# Pairing a Minibinder with a Strand of a GNAT Acetyltransferase

A methionine lies at the heart of this site on a GNAT-family acetyltransferase from Enterococcus. Its backbone belongs to a strand that a binder can pair with, while its side chain joins a hydrophobic patch beside a helix. All structures and binding outcomes here are computer predictions, not measurements.

Target sequence: MTIEVDPHPYRPDEYDRFLQKIQQGKAIMMIENLNVLGALIYYPVTTPEHTFWEFELFVRPEEQGKGIAKKLLKQLLCCAEEQHIAFIQLHVLGTNPRAIRLYEYMRFKRMEEKNGTLFLANQWVDDFTYQLRLLKGKREADS

Starting 63-residue minibinder: SFKFKVKQLDDGDAKEVTDDVEDLLEEVAKNKRAIYKFEPDSPNVSEEDMEQLMKVLRKLFKN

In silico complex, binder last:
């Protein structure tokens, strides 16, 4: 089964929003034949308890269903582990079940206490927060 | 200026490719799928360099 992520509902200005965020953060892009097939923008968020990353992910509509979102997310996870980031977080609309399925497949957990709603296209839409915890001592000895 | 990293899908290592916007088009014009990572140095990026980069990226996104 191919897991994919649909574009944000504000498609006409979605690219401009991504490009503006590149000026303020870091980006990972898959490019082929002078075309961006998909892009991921991430940036640090600092609270008194933690510094963690949030990200946004986009895959060109005609390239969905080909595993691109998963590949980009795996690259982000590698970068986060190398920099010892405790967890990464994202926001996803309830109307995007493909993205939700990808994040749950990648073992992200829905943070129920952080759920919200947005008014988009004349309707209220759930806005979910998903988190993946990265720091783990796993099979390291306690001694 | 910006630093760019190109990482091929089958390779584990990222390598800096260019921090020159004009060279960016040559790198991405190759008929090879690649993952690029931007690590901008925001305090040192000139407005002119940023505008040129945004023009290139908009072209890549429109296709």
């Amino acid at each position: 089964m191919t897991i994919e992520v649909d574009p944000h509902p504000y498609r006409p200005d979605e690219y401009d929003r991504f490009l503006q965020k590149i000026q303020q953060g870091k980006a990972i892009m898959m490019i082929e034949n002078l075309n961006v097939l998909g892009a991921l923008i991430y940036y640090p968020v600092t609270t008194p308890e933690h510094t963690f990353w949030e990200f946004e992910l986009f895959v060109r509509p005609e390239e969905q269903g080909k595993g691109i979102a998963k590949k980009l997310l795996k690259q982000l996870l590698c970068c986060a582990e190398e920099q010892h980031i405790a967890f990464i977080q994202l926001h996803v609309l309830g109307t995007n079940p493909r993205a939700i399925r990808l994040y749950e497949y990648m073992r992200f957990k829905r943070m129920e206490e952080k759920n919200g709603t947005l008014f988009l296209a004349n309707q209220w839409v759930d806005d979910f927060t998903y988190q993946l915890r990265l720091l783990k001592g796993k099979r390291e000895a306690d001694s | 200026s910006f630093k760019f990293k190109v990482k091929q899908l089958d390779d584990g290592d990222a390598k800096e490719v260019t921090d020159d916007v004009e060279d960016l088009l040559e790198e991405v014009a190759k008929n090879k799928r690649a993952i690029y990572k931007f690590e901008p140095d925001s305090p040192n990026v000139s407005e002119e360099d940023m505008e040129q980069l945004m023009k290139v990226l908009r072209k890549l996104f429109k296709n």

The binder's third strand runs along the target's, with A34, Y36 and F38 making backbone hydrogen bonds to target I31, M29 and A27. Its second helix lies against target Y15, D16, L19 and Q23. Each binder mutant is made from, and compared with, the current lead, meaning the best design so far.

## The paired strand and a neighboring loop

R33M, in the third strand, improves predicted binding. Arginine forms a salt bridge with target E32 and touches M30 and L37, but sits near the positive charge of target K71. Methionine keeps contact with target M30 and E32 while shedding both the attraction and the repulsion, so the salt bridge seems to bring no net benefit here. This mutant becomes the current lead.

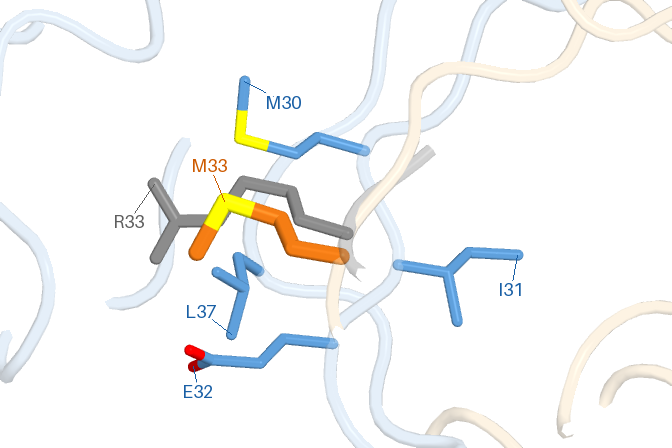
R33M beside target M30, I31, E32 and L37, with the old side chain in gray, the new in orange and target residues in blue. The close-ups each come from a single predicted structure, whose polar contacts are dashed; the discussion ignores those that don't recur across predictions.

With the loop mutation L9S, the modelled interaction gets weaker. Leucine rests against target I28 and Q75, whereas the small, polar serine finds no lasting partner. Other contacts shift too, but losing this nonpolar cover is the likeliest cause. L9 stays.

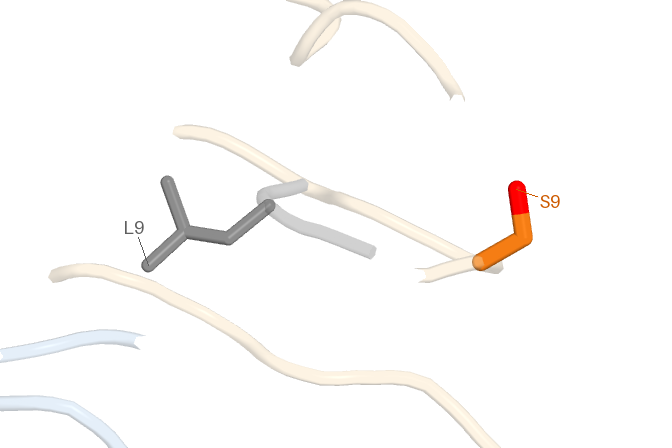
L9S, with the old binder laid onto the new pose and no target residue near enough to draw.

Together, K37R and F38I make the design more likely to bind, by the model. Lysine touches only target C79, while the longer arginine also reaches I28 and Y42. Isoleucine keeps the backbone bond to target A27 and the contact with M29, giving up I31. Both arginine's reach and isoleucine's preference for strands could contribute, and the pair is carried forward in the current lead.

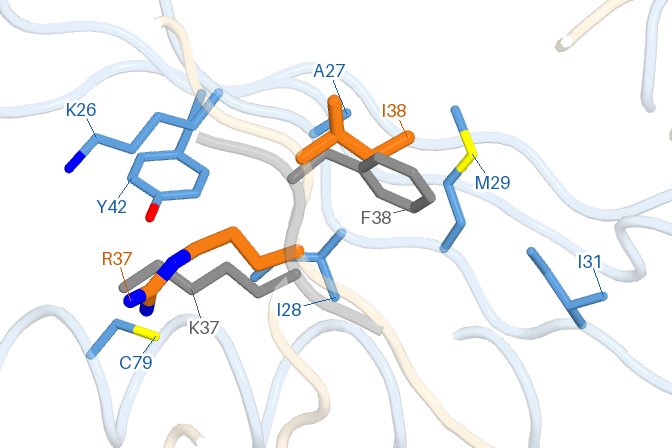
K37R and F38I among target A27, I28, M29, I31, Y42 and C79.

The reversion M33R greatly reduces predicted binding. Arginine regains target L37 and the salt bridge with E32, but neighboring binder K32 loses its backbone bond to target N33. In this sequence background, arginine may disturb the end of the strand pairing. The current lead keeps methionine.

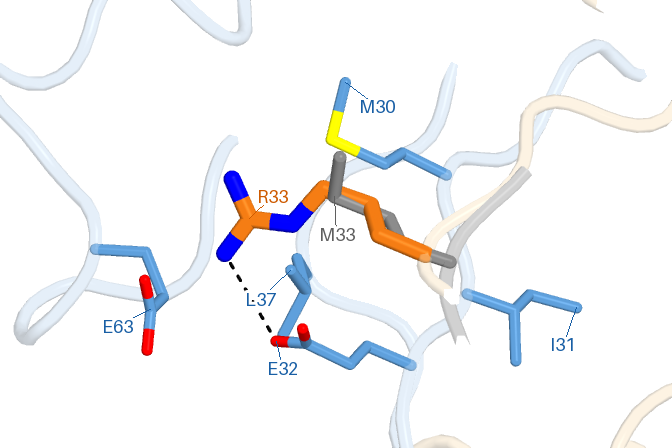
M33R with target M30, I31, E32, L37 and E63.

I38M makes the modelled interaction much weaker. Either side chain touches target M29, and the backbone bond to A27 survives, yet binder L9 and R37 both lose target I28. The flexible methionine may hold the strand less firmly than the beta-branched isoleucine, which is retained.

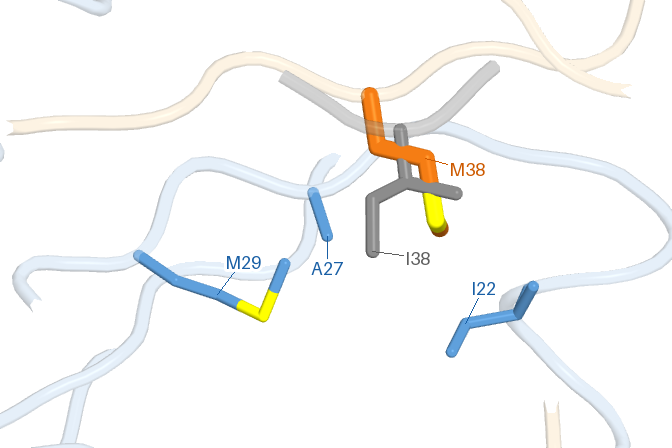
I38M near target I22, A27 and M29.

## The second helix and the strand beside it

When M50D and F61T are combined in the second helix, predicted binding falls sharply. Aspartate keeps target Q23 but loses Q20. Phenylalanine fits among target Y15, L19, V36 and F58, of which threonine reaches only Y15. Both mutations remove hydrophobic surface, so either could be responsible, and neither is kept.

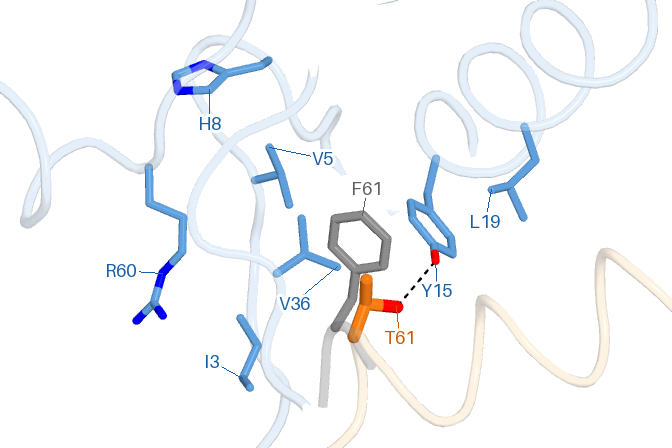
F61T with nearby target residues, including Y15, L19, V36 and R60.

The strand mutant A34Y is much less likely to bind, by the model. Its backbone still bonds to target I31, but the ring gains no contact, and the bond from binder K32 to target N33 disappears. A bulky side chain is probably hard to accommodate here, and alanine remains.

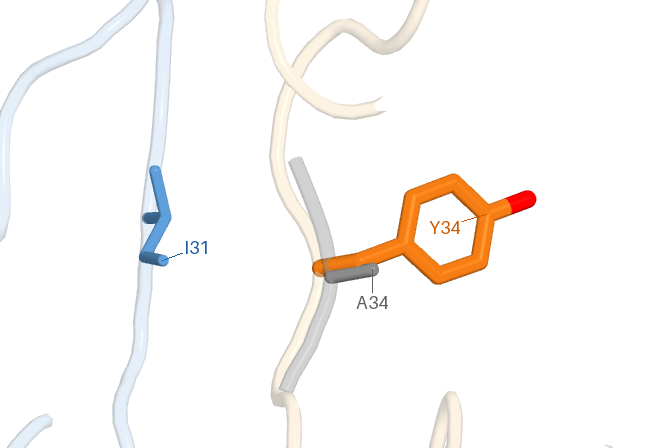
A34Y next to target I31.

F4A with I38R greatly reduces predicted binding. In the current lead, F4 of the first strand grazes target I22, and I38 lies against target M29. The mutant cannot be placed reliably, so its contacts are unknown. A charge in the hydrophobic patch and a loss of support for the binder's fold are both plausible causes.

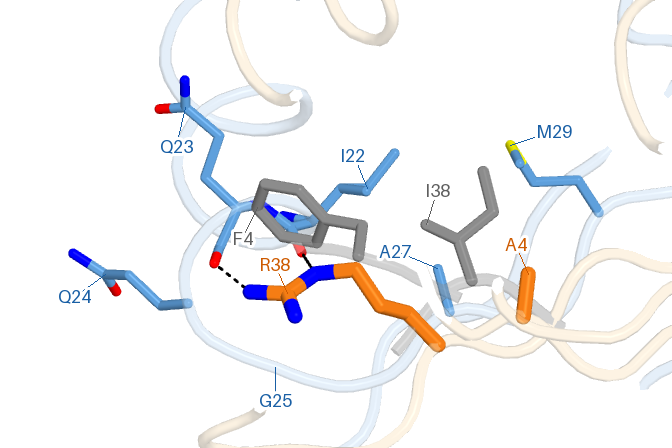
I38R and F4A with target residues including I22, Q23, A27 and M29.

The modelled interaction weakens with S46Q and M54H. Loop residue 46 gives up a marginal contact with target Q23. In the helix, methionine touches target D16 and L19, while histidine keeps L19 and hydrogen-bonds to its backbone. That bond apparently fails to offset the losses, which include the salt bridge from binder E39 to target K26.

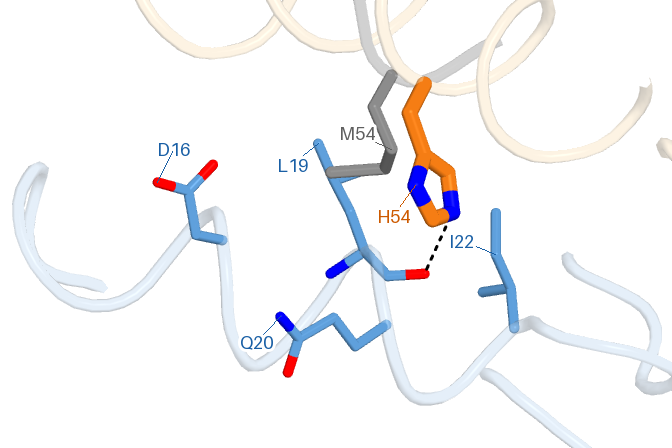
M54H beside target D16, L19, Q20 and I22.

S46E alone leaves predicted binding essentially unchanged, and it is not adopted. Serine only brushes target Q23, and glutamate has no persistent contact. This tolerance suggests that histidine was the costlier mutation in the previous pair, although glutamate is an imperfect stand-in for glutamine.

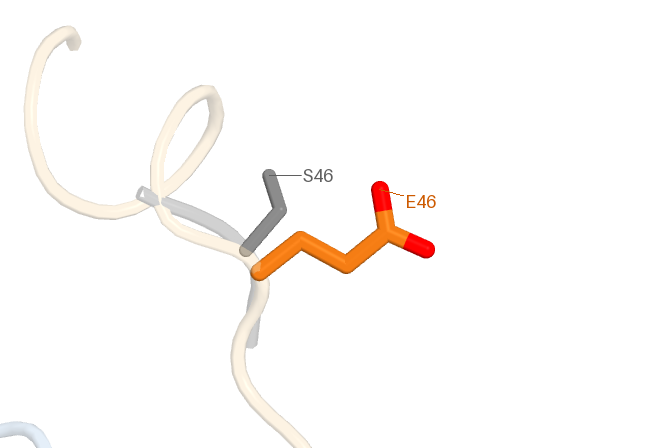
S46E, with no target residue close enough to be drawn.

A mutant carrying E39D and M50D is far less likely to bind, by the model. The shorter acid at strand position 39 still touches target K26 but loses the salt bridge. D50 gains hydrogen bonds to target Q23 while giving up Q20. Such bonds compete with water and may be poor compensation for a lost ion pair and methionine's packing.

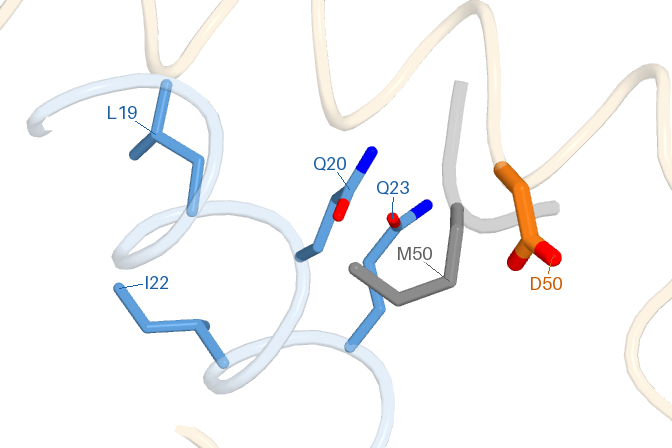
M50D with target L19, Q20, I22 and Q23.

D10E plus R58N makes the modelled interaction much weaker. Either acid at loop position 10 only skims target Q75. The clearer change is in the helix, where R58 forms a salt bridge with target D16 and the neutral asparagine merely grazes target Y15 and L19. The missing charge pair is the likelier cause, though it is not tested alone.

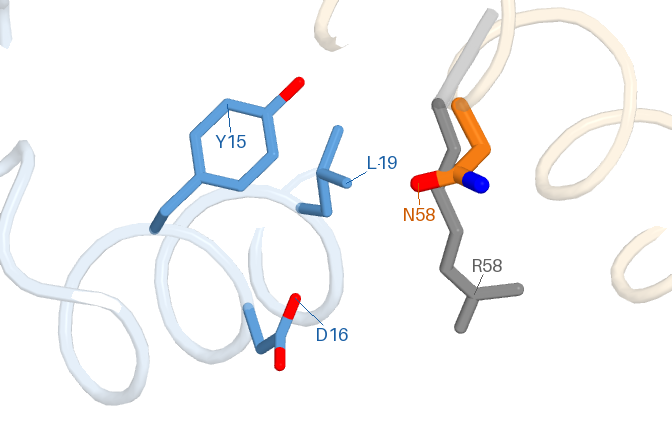
R58N near target Y15, D16 and L19.

## The loops and the rim of the site

Combining L9F, G12F and L60W strongly reduces predicted binding. In the loop, F9 keeps target Q75 but loses I28, and F12 settles against target Q75 and C78, which glycine hardly reaches. In the helix, W60 trades side-chain contact with target V36 for I31, keeps its backbone bond to V36 and adds one to target R60. The larger rings may shift the fit, since binder M50 and M54 also lose contacts.

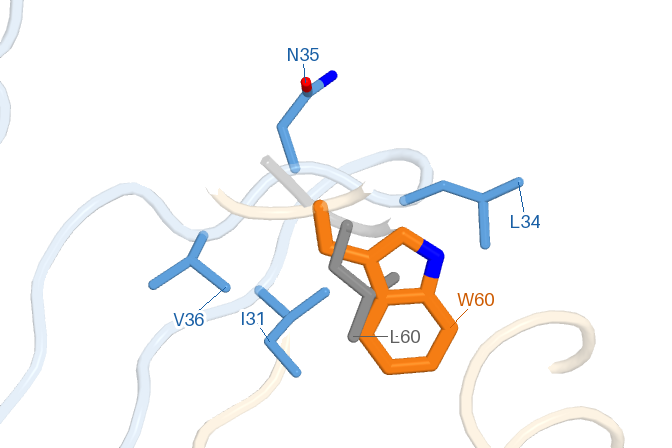
L60W against target I31, L34, N35 and V36.

With D11F and Y36W, the design is much less likely to bind, by the model. Loop residue D11 hydrogen-bonds to target Q75, whereas phenylalanine makes no stable contact. Tryptophan, like tyrosine, bonds to the backbone of target M29 and leans on I31. The contacts point to the loop mutation, but tryptophan's bulk could also matter.

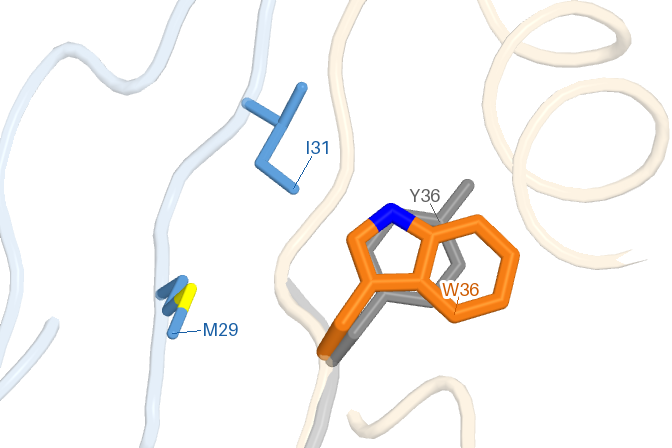
Y36W beside target M29 and I31.

The adjacent mutations K32R, M33N and A34W greatly weaken the modelled interaction. The original segment makes backbone bonds to target N33 and I31 and touches M30 and E32. No dependable arrangement emerges for the mutant, so contacts cannot explain the result, though a large ring at position 34 recalls A34Y.

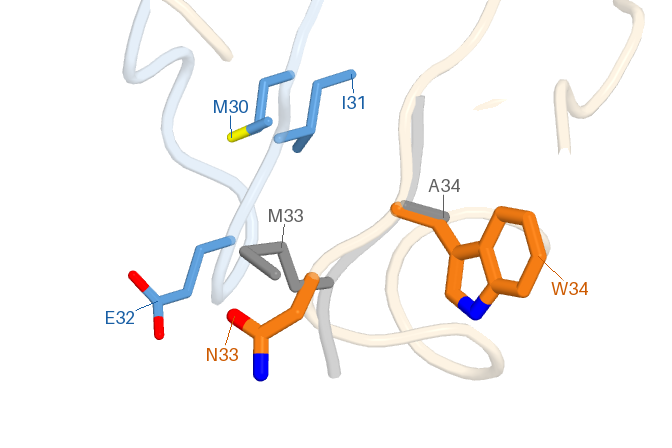
M33N and A34W with target M30, I31 and E32.

## The aromatic pocket and the sheet edge

F61L reduces predicted binding by a wide margin. Leucine still reaches target Y15 and V36 but loses L19 and F58, and binder E39 loses its salt bridge to target K26. This single mutation shows the importance of position 61: hydrophobic character alone seems insufficient without the size and flat shape of the ring.

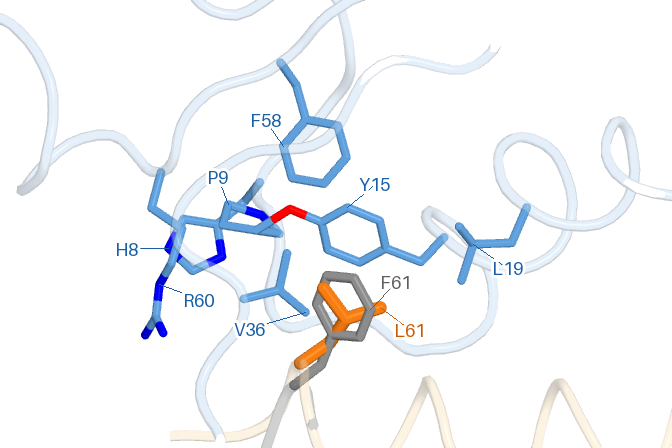
F61L among target residues including Y15, L19, V36 and F58.

For Y36F, M50K and R58K together, the modelled interaction is much weaker. Phenylalanine preserves tyrosine's contacts with target M29 and I31. K50 loses target Q20, and K58 lies against target Y15 and L19 instead of pairing with D16. The helix mutations look more suspect, and K58 illustrates that conserving a charge need not conserve a salt bridge.

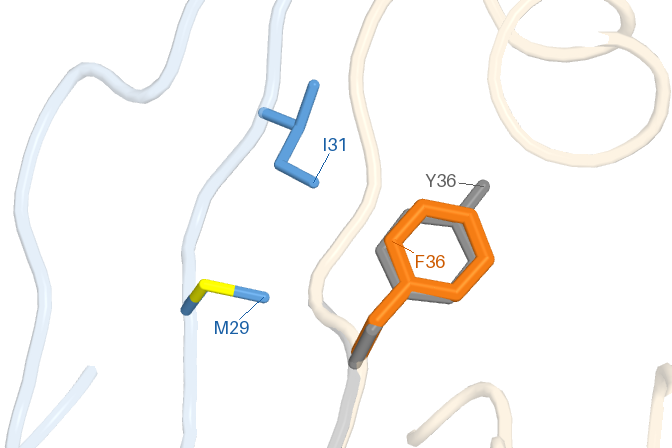
Y36F alongside target M29 and I31.

F4I, D19I and M33R together improve predicted binding, and all three enter the current lead. Neither isoleucine, in the first and second strands, holds a contact with the target. R33 exchanges contact with target M30 for the salt bridge to E32, again near target K71. Since M33R alone was strongly unfavorable, the isoleucines may compensate by steadying the binder's sheet, but the contacts do not explain the gain.

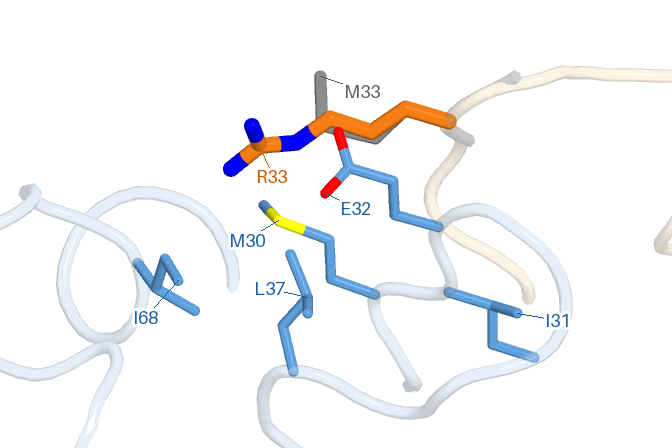
M33R with target M30, I31, E32, L37 and I68.

After K32P, in the loop before the third strand, predicted binding is about the same. Proline keeps the backbone bond to target N33, suggesting that the lysine side chain contributes little there. The current lead retains K32.

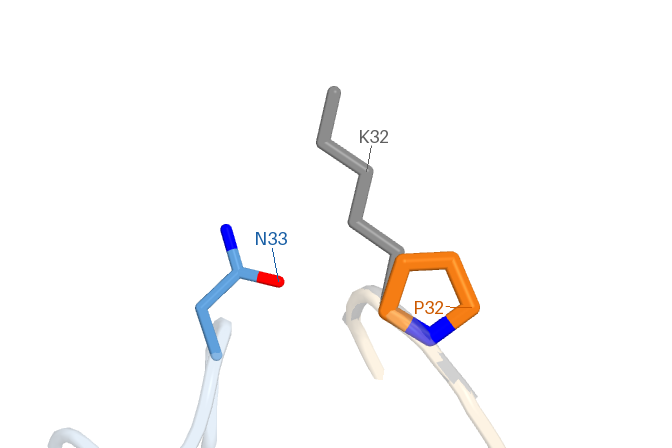
K32P next to target N33.

## The whole interface

The best design overall carries F4I, D19I, K37R and F38I, with position 33 back at its original arginine. By the model, it is far more likely to bind than the starting design.

Its sequence: SFKIKVKQLDDGDAKEVTIDVEDLLEEVAKNKRAIYRIEPDSPNVSEEDMEQLMKVLRKLFKN

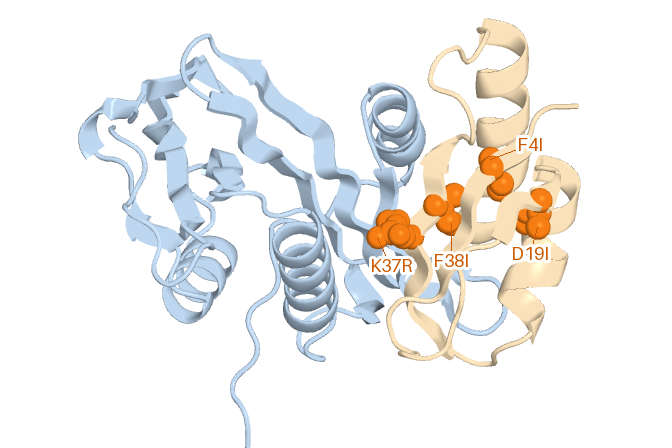
The final complex, with the target in pale blue, the binder in pale orange and side chains that differ from the start as orange spheres.

The predictions favor a binder whose residues 32, 34, 36 and 38 pair through the backbone with target N33, I31, M29 and A27. Along this strand they favor a small residue at 34, isoleucine over methionine at 38, and a glutamate at 39 long enough to reach target K26. Arginine at 37 is supported in combination with I38, and the choice between methionine and arginine at 33 depends on the rest of the sequence. In the nearby loop, leucine at 9 covers target I28 and Q75.

On the second helix, the clearest preference is for phenylalanine at 61, among target Y15, L19, V36 and F58. Combined mutants also point, less firmly, to methionines at 50 and 54 and to arginine at 58 opposite target D16. Binder positions 32 and 46 allow some variation. The predictions argue against shrinking the hydrophobic anchors or making them polar, crowding position 34 with a ring, and shortening the side chains that reach target K26 and D16.